Scientist: The target is the flagellar secretion chaperone FliS from Bacillota: MRGNPYQQYKNTQIQTASQERLLIMLYEGAIKFTNQGKLAFEEEKYDNANELIKRAQDIVNELMISLDFNSGEVAGNLFALYEYIYHQLVQANIKKDTSILDEVTGLLTSLKETWVQALTSTKMQSKGEMGV

The starting nanobody, numbered sequentially along its chain, is: QVQLVESGGGLVQAGGSLRLSCAASGSISDFFTVGWYRQAPGKQRELVATINRRGATNYADSVKGRFTISRDNAKNTVYLQMNSLKPEDTAVYYCRHVEGPLADADSYWGQGTQVTVSS

Here is the predicted structure of the unmutated complex.
Amino acid sequence: MRGNPYQQYKNTQIQTASQERLLIMLYEGAIKFTNQGKLAFEEEKYDNANELIKRAQDIVNELMISLDFNSGEVAGNLFALYEYIYHQLVQANIKKDTSILDEVTGLLTSLKETWVQALTSTKMQSKGEMGV
Amino acid sequence: QVQLVESGGGLVQAGGSLRLSCAASGSISDFFTVGWYRQAPGKQRELVATINRRGATNYADSVKGRFTISRDNAKNTVYLQMNSLKPEDTAVYYCRHVEGPLADADSYWGQGTQVTVSS
Repeated sequence: MRGNPYQQYKNTQIQTASQERLLIMLYEGAIKFTNQGKLAFEEEKYDNANELIKRAQDIVNELMISLDFNSGEVAGNLFALYEYIYHQLVQANIKKDTSILDEVTGLLTSLKETWVQALTSTKMQSKGEMGV
Repeated sequence: QVQLVESGGGLVQAGGSLRLSCAASGSISDFFTVGWYRQAPGKQRELVATINRRGATNYADSVKGRFTISRDNAKNTVYLQMNSLKPEDTAVYYCRHVEGPLADADSYWGQGTQVTVSS
């Protein structure tokens, strides 16, 4: 039953948590692997960095194919943003450019915080706003 | 910078088929996504299907199994094959190219093409 890291995240959380929690875990995993890839670049461990960045790419691809279109245009915006993030991960790996990885972690962190805040607001107001 | 021309709309009976095309020209970036959206009168515009440059696709539940998005890289054209059409598919269909992280600011929209499905 062991898959790659993104499959373990997905399988475990589907059994025990809401869709919002699954999304947050995917963002956290992608941020983790991106940061580990950055550290590996700084240590000139390029093969290790390549593998870590590819794991982040896999998580971002899972985010894209798991999108729920019920959110309408928001889903289209997210699909495009995930593709941009995927593209930047590829470029960072090709160029060995850690500043691109910083952009990626910034975007993923902002997305994660948006979901966390929406989840908190839903519990406080009894009415959800799950845009973006 | 990017111009999109949609075609292929029209009037069709329920159960029929149409193929929409979205041809792109101009300064197309190194990456992009294409989405087909539709807007019926008095409703918000909704996402129907998406495709990225690597060919990964996603669909709204209401069209899965009936619609297929595809691309022809040589022509810079994305297609929406619509089969088993229903009256509720009646809408203006728009293609959208997104070429950056800033969603609306990085988006280019086609002019729209009307699809009308009679019962």

Colleague: All structures and effects on binding here are computed predictions, not laboratory measurements.

Scientist: The first variant combines A56I in CDR2 with A103G in CDR3. A56 grazes the target's F79, and A103 rests against its N77. What happens?

Colleague: The pair is predicted to improve binding and becomes the reference. I56 packs against the target's N61, M64 and F79, while G103 hardly reaches N77. The binder also gains packing of N52 on M64 and W109 on E73, and a hydrogen bond from D104 to N77. Isoleucine plausibly fills a hydrophobic gap, though either substitution could be responsible.

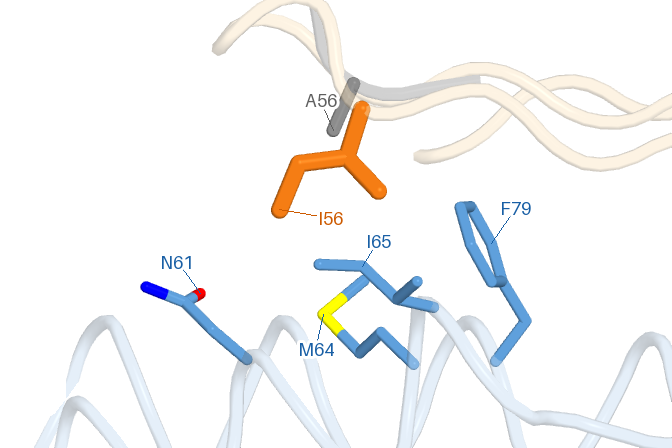
A56I beside the target's N61, M64, I65 and F79, with the old side chain gray, the new one orange and target residues blue. Each close-up shows one of several predicted models, with close polar atoms joined by dashes; a bond that most other predictions lack is treated as absent in the text.

Scientist: What about I56Y with P101M? I56 has those contacts with N61, M64 and F79, and P101 in CDR3 lies against the target's Y84.

Colleague: The modelled interface deteriorates, so the reference stays. Y56 hydrogen-bonds to N61 and touches I65 but leaves M64 and F79, while M101 still meets Y84. The binder's D104 and W109 lose their new contacts, and R96 replaces R45 in a salt bridge to the target's E73. Tyrosine may fit the hydrophobic patch less well than isoleucine.

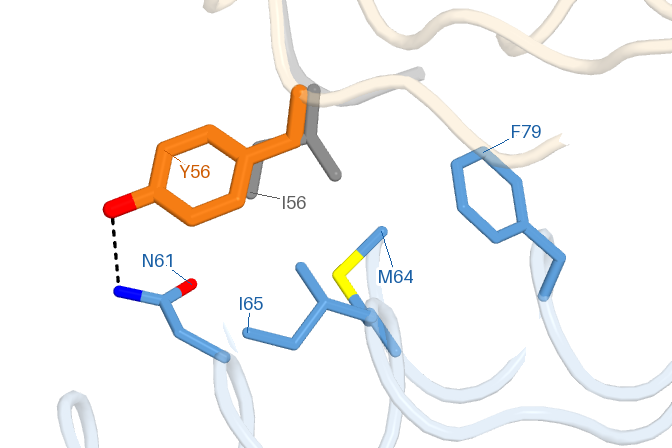
I56Y with the target's N61, M64, I65 and F79.

Scientist: Take R54K and N58Y, both in CDR2. R54 forms a salt bridge with the target's E83, hydrogen-bonds to N61 and packs on Y86. N58 hydrogen-bonds to the backbone of M64, I65 and L67 and touches F69.

Colleague: Together they are predicted to weaken binding greatly. K54 has only a hydrogen bond to Y86. Y58 packs on F69 and F79 and bonds to the F69 backbone, but the original backbone bonds disappear. Keeping the charge seems insufficient, perhaps because lysine lacks arginine's broad hydrogen-bonding tip, though the loss at 58 could matter as much.

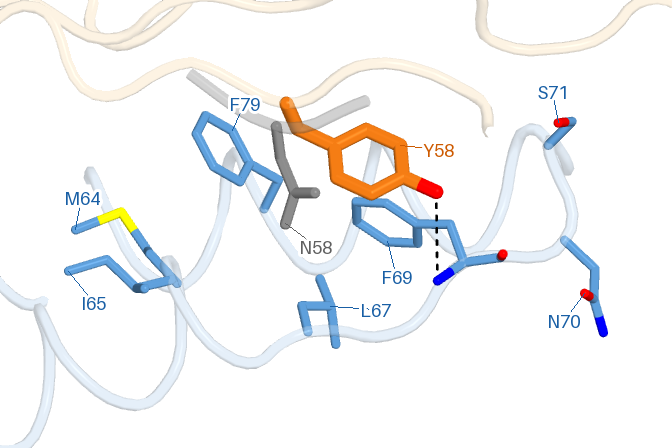
N58Y with the target's M64, I65, L67, F69, N70, S71 and F79.

Scientist: How do D30L and D104S fare? D30 in CDR1 skims the target's H87. D104 in CDR3 hydrogen-bonds to N77 but sits near the like-charged E73.

Colleague: They are predicted to impair binding. Neither new residue makes a steady contact, and the salt bridge to E73 again passes from the binder's R45 to R96. Losing the bond to N77 may cost more than removing the repulsion saves.

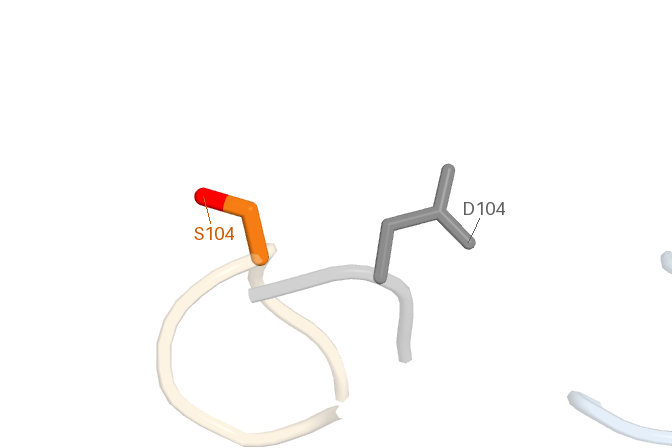
D104S, with the old binder laid onto the new pose and no target residue close enough to draw.

Scientist: Consider T33W with R96T. T33 in CDR1 sits against the target's F79, A80 and E83, and R96 in CDR3 hydrogen-bonds to N77.

Colleague: Predicted binding weakens sharply, and the binder has no reliable placement, so there are no new contacts to interpret. Tryptophan may be too big for threonine's site, and threonine at 96 may be too short to reach N77.

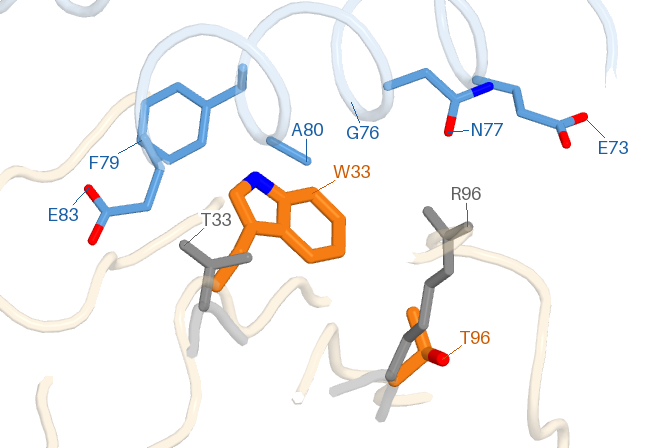
T33W and R96T with the target's E73, G76, N77, F79, A80 and E83.

Scientist: Suppose R54K comes with S107K instead. R54 engages the target's N61, E83 and Y86, while S107 in CDR3 only brushes N77.

Colleague: This too is predicted to impair binding severely, and the docking is uncertain. Both variants containing K54 fare poorly, which suggests arginine matters there, although neither isolates it.

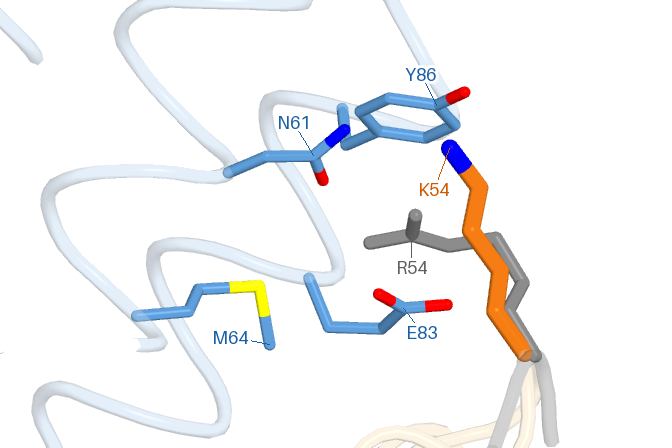
R54K, with the variant laid onto the earlier design's pose, beside the target's N61, M64, E83 and Y86.

Scientist: And N52I with G103D? N52 in CDR2 packs on the target's M64, F79 and E83 and hydrogen-bonds to E83. G103 is at the fringe of N77.

Colleague: The modelled interface deteriorates markedly. I52 keeps the packing without the hydrogen bond, and D103 finds no lasting partner. The binder's T33 also loses F79, and N58 loses its bond to the I65 backbone. A branched hydrophobic side chain may sit awkwardly beside E83, or the added negative charge may disturb CDR3.

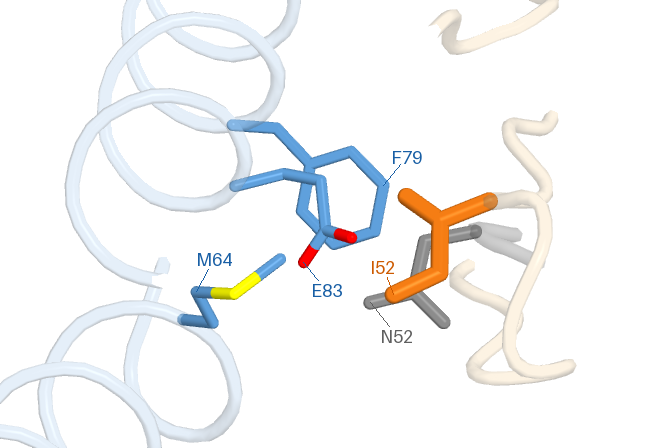
N52I with the target's M64, F79 and E83.

Scientist: What do F31L and T33Y do in CDR1? F31 lies against the target's Y84 and H87, and T33 against F79, A80 and E83.

Colleague: A large loss of binding is predicted. L31 has no stable contact, and Y33 touches G76, F79 and A80 but not E83. The binder's N52 loses M64, and N58 again loses the I65 bond. Leucine may be a poor stand-in for a flat ring, while a bulky residue at 33 may displace its neighbors.

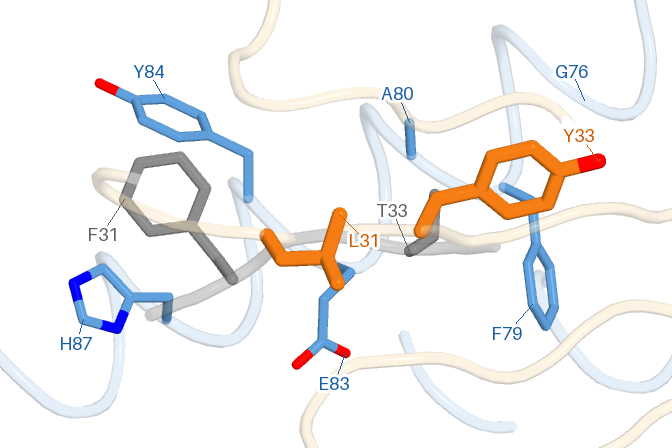
T33Y and F31L with the target's G76, F79, A80, E83, Y84 and H87.

Scientist: Now D30G with D104N. Again, D30 is marginally in touch with the target's H87, and D104 bonds to N77 near E73.

Colleague: Predicted binding is essentially unchanged, and the reference stays. G30 makes no steady contact, while N104 keeps the bond to N77 without the charge. Set beside the serine variant, this suggests the hydrogen bond matters more than the charge, though position 30 also differs.

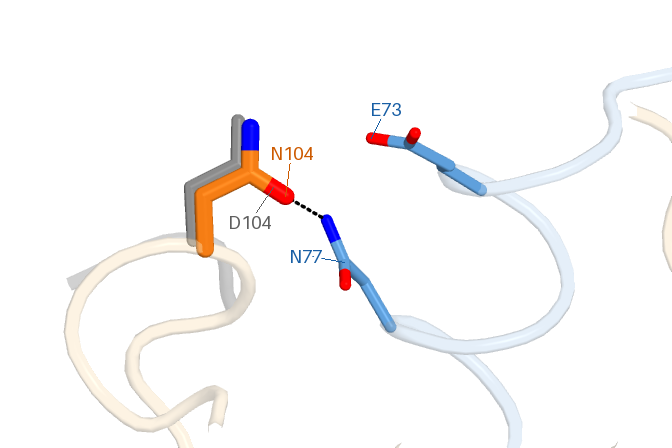
D104N with the target's E73 and N77.

Scientist: How about R54P with N58S? R54 holds the target's N61, E83 and Y86, and N58 holds the backbone of M64, I65 and L67, besides touching F69.

Colleague: That variant is predicted to weaken binding. P54 scarcely reaches E83 and Y86, and S58 retains only the F69 packing. The binder's N52 also loses M64, and I56 loses F79. The missing salt bridge and hydrogen bonds probably loosen CDR2, though the contacts don't explain why this pair costs less than R54K with N58Y.

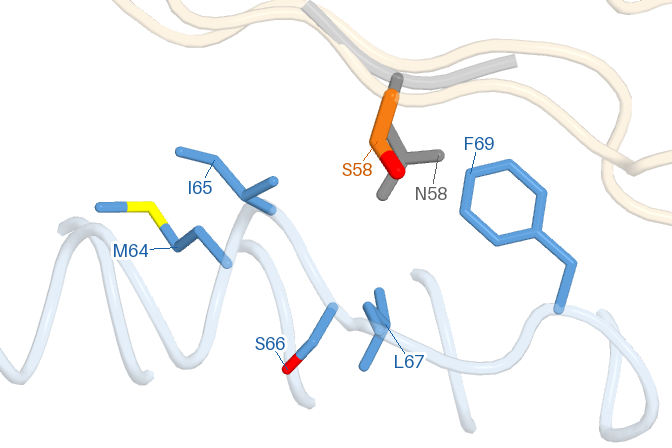
N58S with the target's M64, I65, S66, L67 and F69.

Scientist: Then there is Y59A with G103Y. Y59 in CDR2 barely meets the target's F69, and G103 barely meets N77.

Colleague: Here the modelled interface deteriorates. A59 remains marginal. Y103 packs on N77, but the binder's D104 loses its bond to that residue and W109 leaves E73. The ring may displace more useful contacts, or removing Y59 may affect the nanobody's own structure.

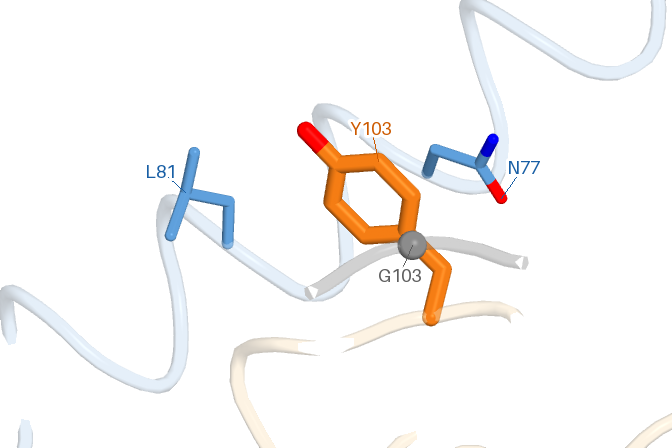
G103Y with the target's N77 and L81.

Scientist: What follows from R54E and R96L? R54 pairs with the target's E83 and contacts N61 and Y86, while R96 bonds to N77.

Colleague: They are predicted to impair binding heavily, with no trustworthy arrangement of the complex. Glutamate at 54 would presumably repel E83, and leucine's side chain cannot hydrogen-bond to N77. Either could account for the result.

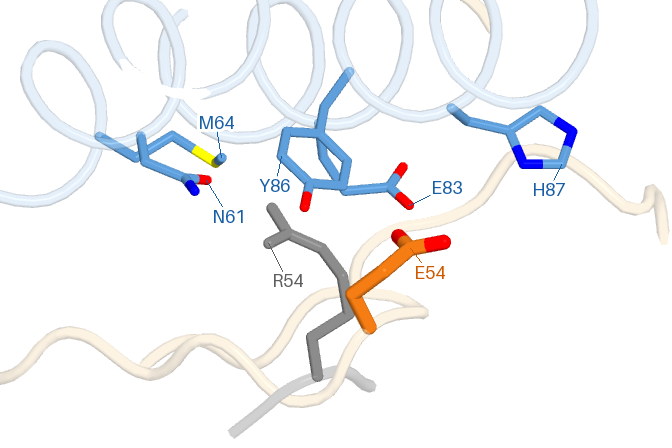
R54E with the target's N61, M64, E83, Y86 and H87.

Scientist: What of N52S with V98I? N52 touches the target's M64 and F79 and bonds to E83, while V98 in CDR3 rests on A80.

Colleague: This pair is predicted to strengthen binding and becomes the new reference. S52 packs on F79 and E83, giving up M64 and the hydrogen bond, so that bond looks dispensable. I98 still rests on A80. The binder's R54 gains packing on E83, and A60 on F69. Serine may leave R54 room to settle, or isoleucine may cover A80 better; their effects can't be separated.

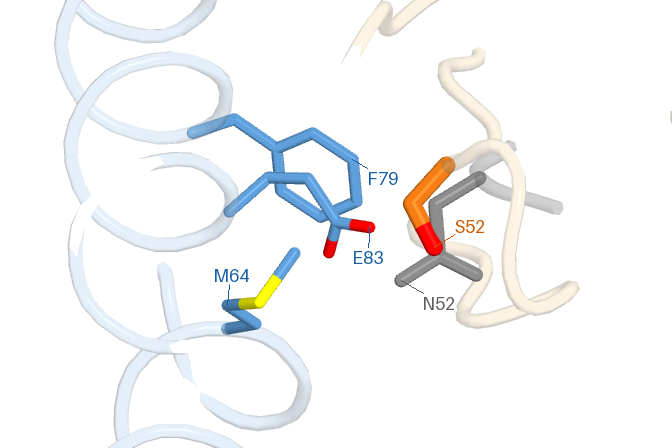
N52S with the target's M64, F79 and E83.

Scientist: From there, take F31Y and S52D. F31 contacts the target's Y84 and H87, and S52 contacts F79 and E83.

Colleague: Binding is predicted to weaken drastically, and no dependable pose emerges. Aspartate would put a negative charge beside E83, a likely cause, though the added hydroxyl at 31 could contribute.

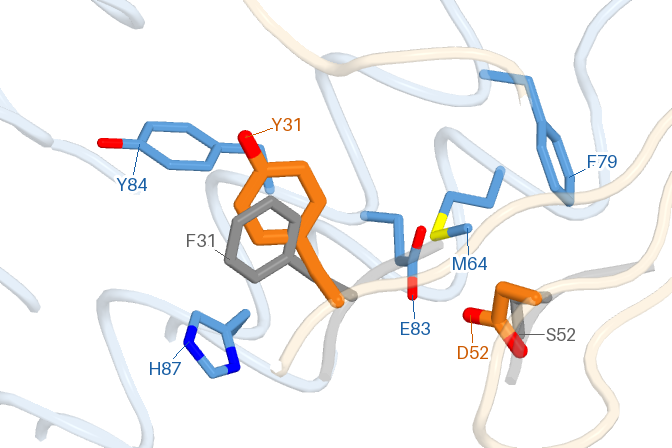
S52D and F31Y with the target's M64, F79, E83, Y84 and H87.

Scientist: And F31N with I51E? F31 packs on the target's Y84 and H87, while I51 in CDR2 just grazes F79.

Colleague: The modelled interface deteriorates, so neither is kept. N31 touches H87 but loses Y84, and E51 stays peripheral. Lost aromatic packing is a plausible reason, though a charge at 51 might also unsettle the nanobody's fold.

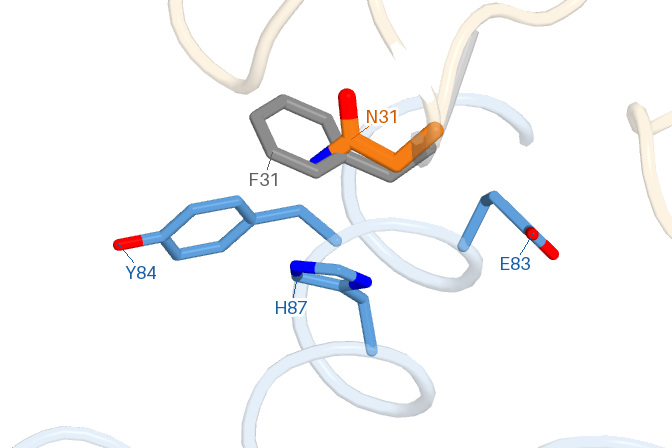
F31N with the target's E83, Y84 and H87.

Scientist: Which design comes out best overall?

Colleague: The one carrying N52S, A56I, V98I and A103G. It has a confidently modelled interface and is predicted to bind far better than the start: QVQLVESGGGLVQAGGSLRLSCAASGSISDFFTVGWYRQAPGKQRELVATISRRGITNYADSVKGRFTISRDNAKNTVYLQMNSLKPEDTAVYYCRHIEGPLGDADSYWGQGTQVTVSS

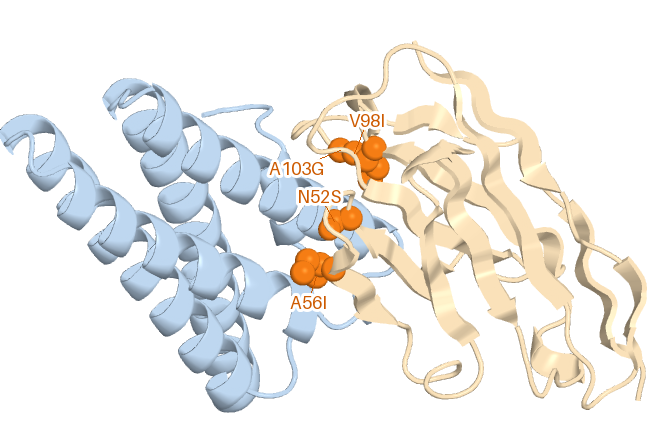
The final complex, with the target pale blue, the binder pale orange and side chains that differ from the start as orange spheres.

Scientist: So what does this target want from a binder?

Colleague: The substitutions all come in pairs, so individual preferences are inferences. In CDR2, the predictions favor arginine at 54 for the target's E83, N61 and Y86, asparagine at 58 for the backbone of M64, I65 and L67, isoleucine at 56 against M64 and F79, and a small polar serine at 52. In CDR1, they favor phenylalanine at 31 against Y84 and H87, and compact threonine at 33 against F79, A80 and E83.

In CDR3, they favor isoleucine at 98 on A80, proline at 101 on Y84 and glycine at 103, with arginine at 96 and aspartate or asparagine at 104 bonding to N77. The binder's L47, T50 and A60 cover F69, while Y37 and W109 meet E73.

The predictions argue against acidic residues at 52 or 54 beside E83, large rings at 33, 56, 58 or 103, and giving up the polar contacts of R54, N58 or R96.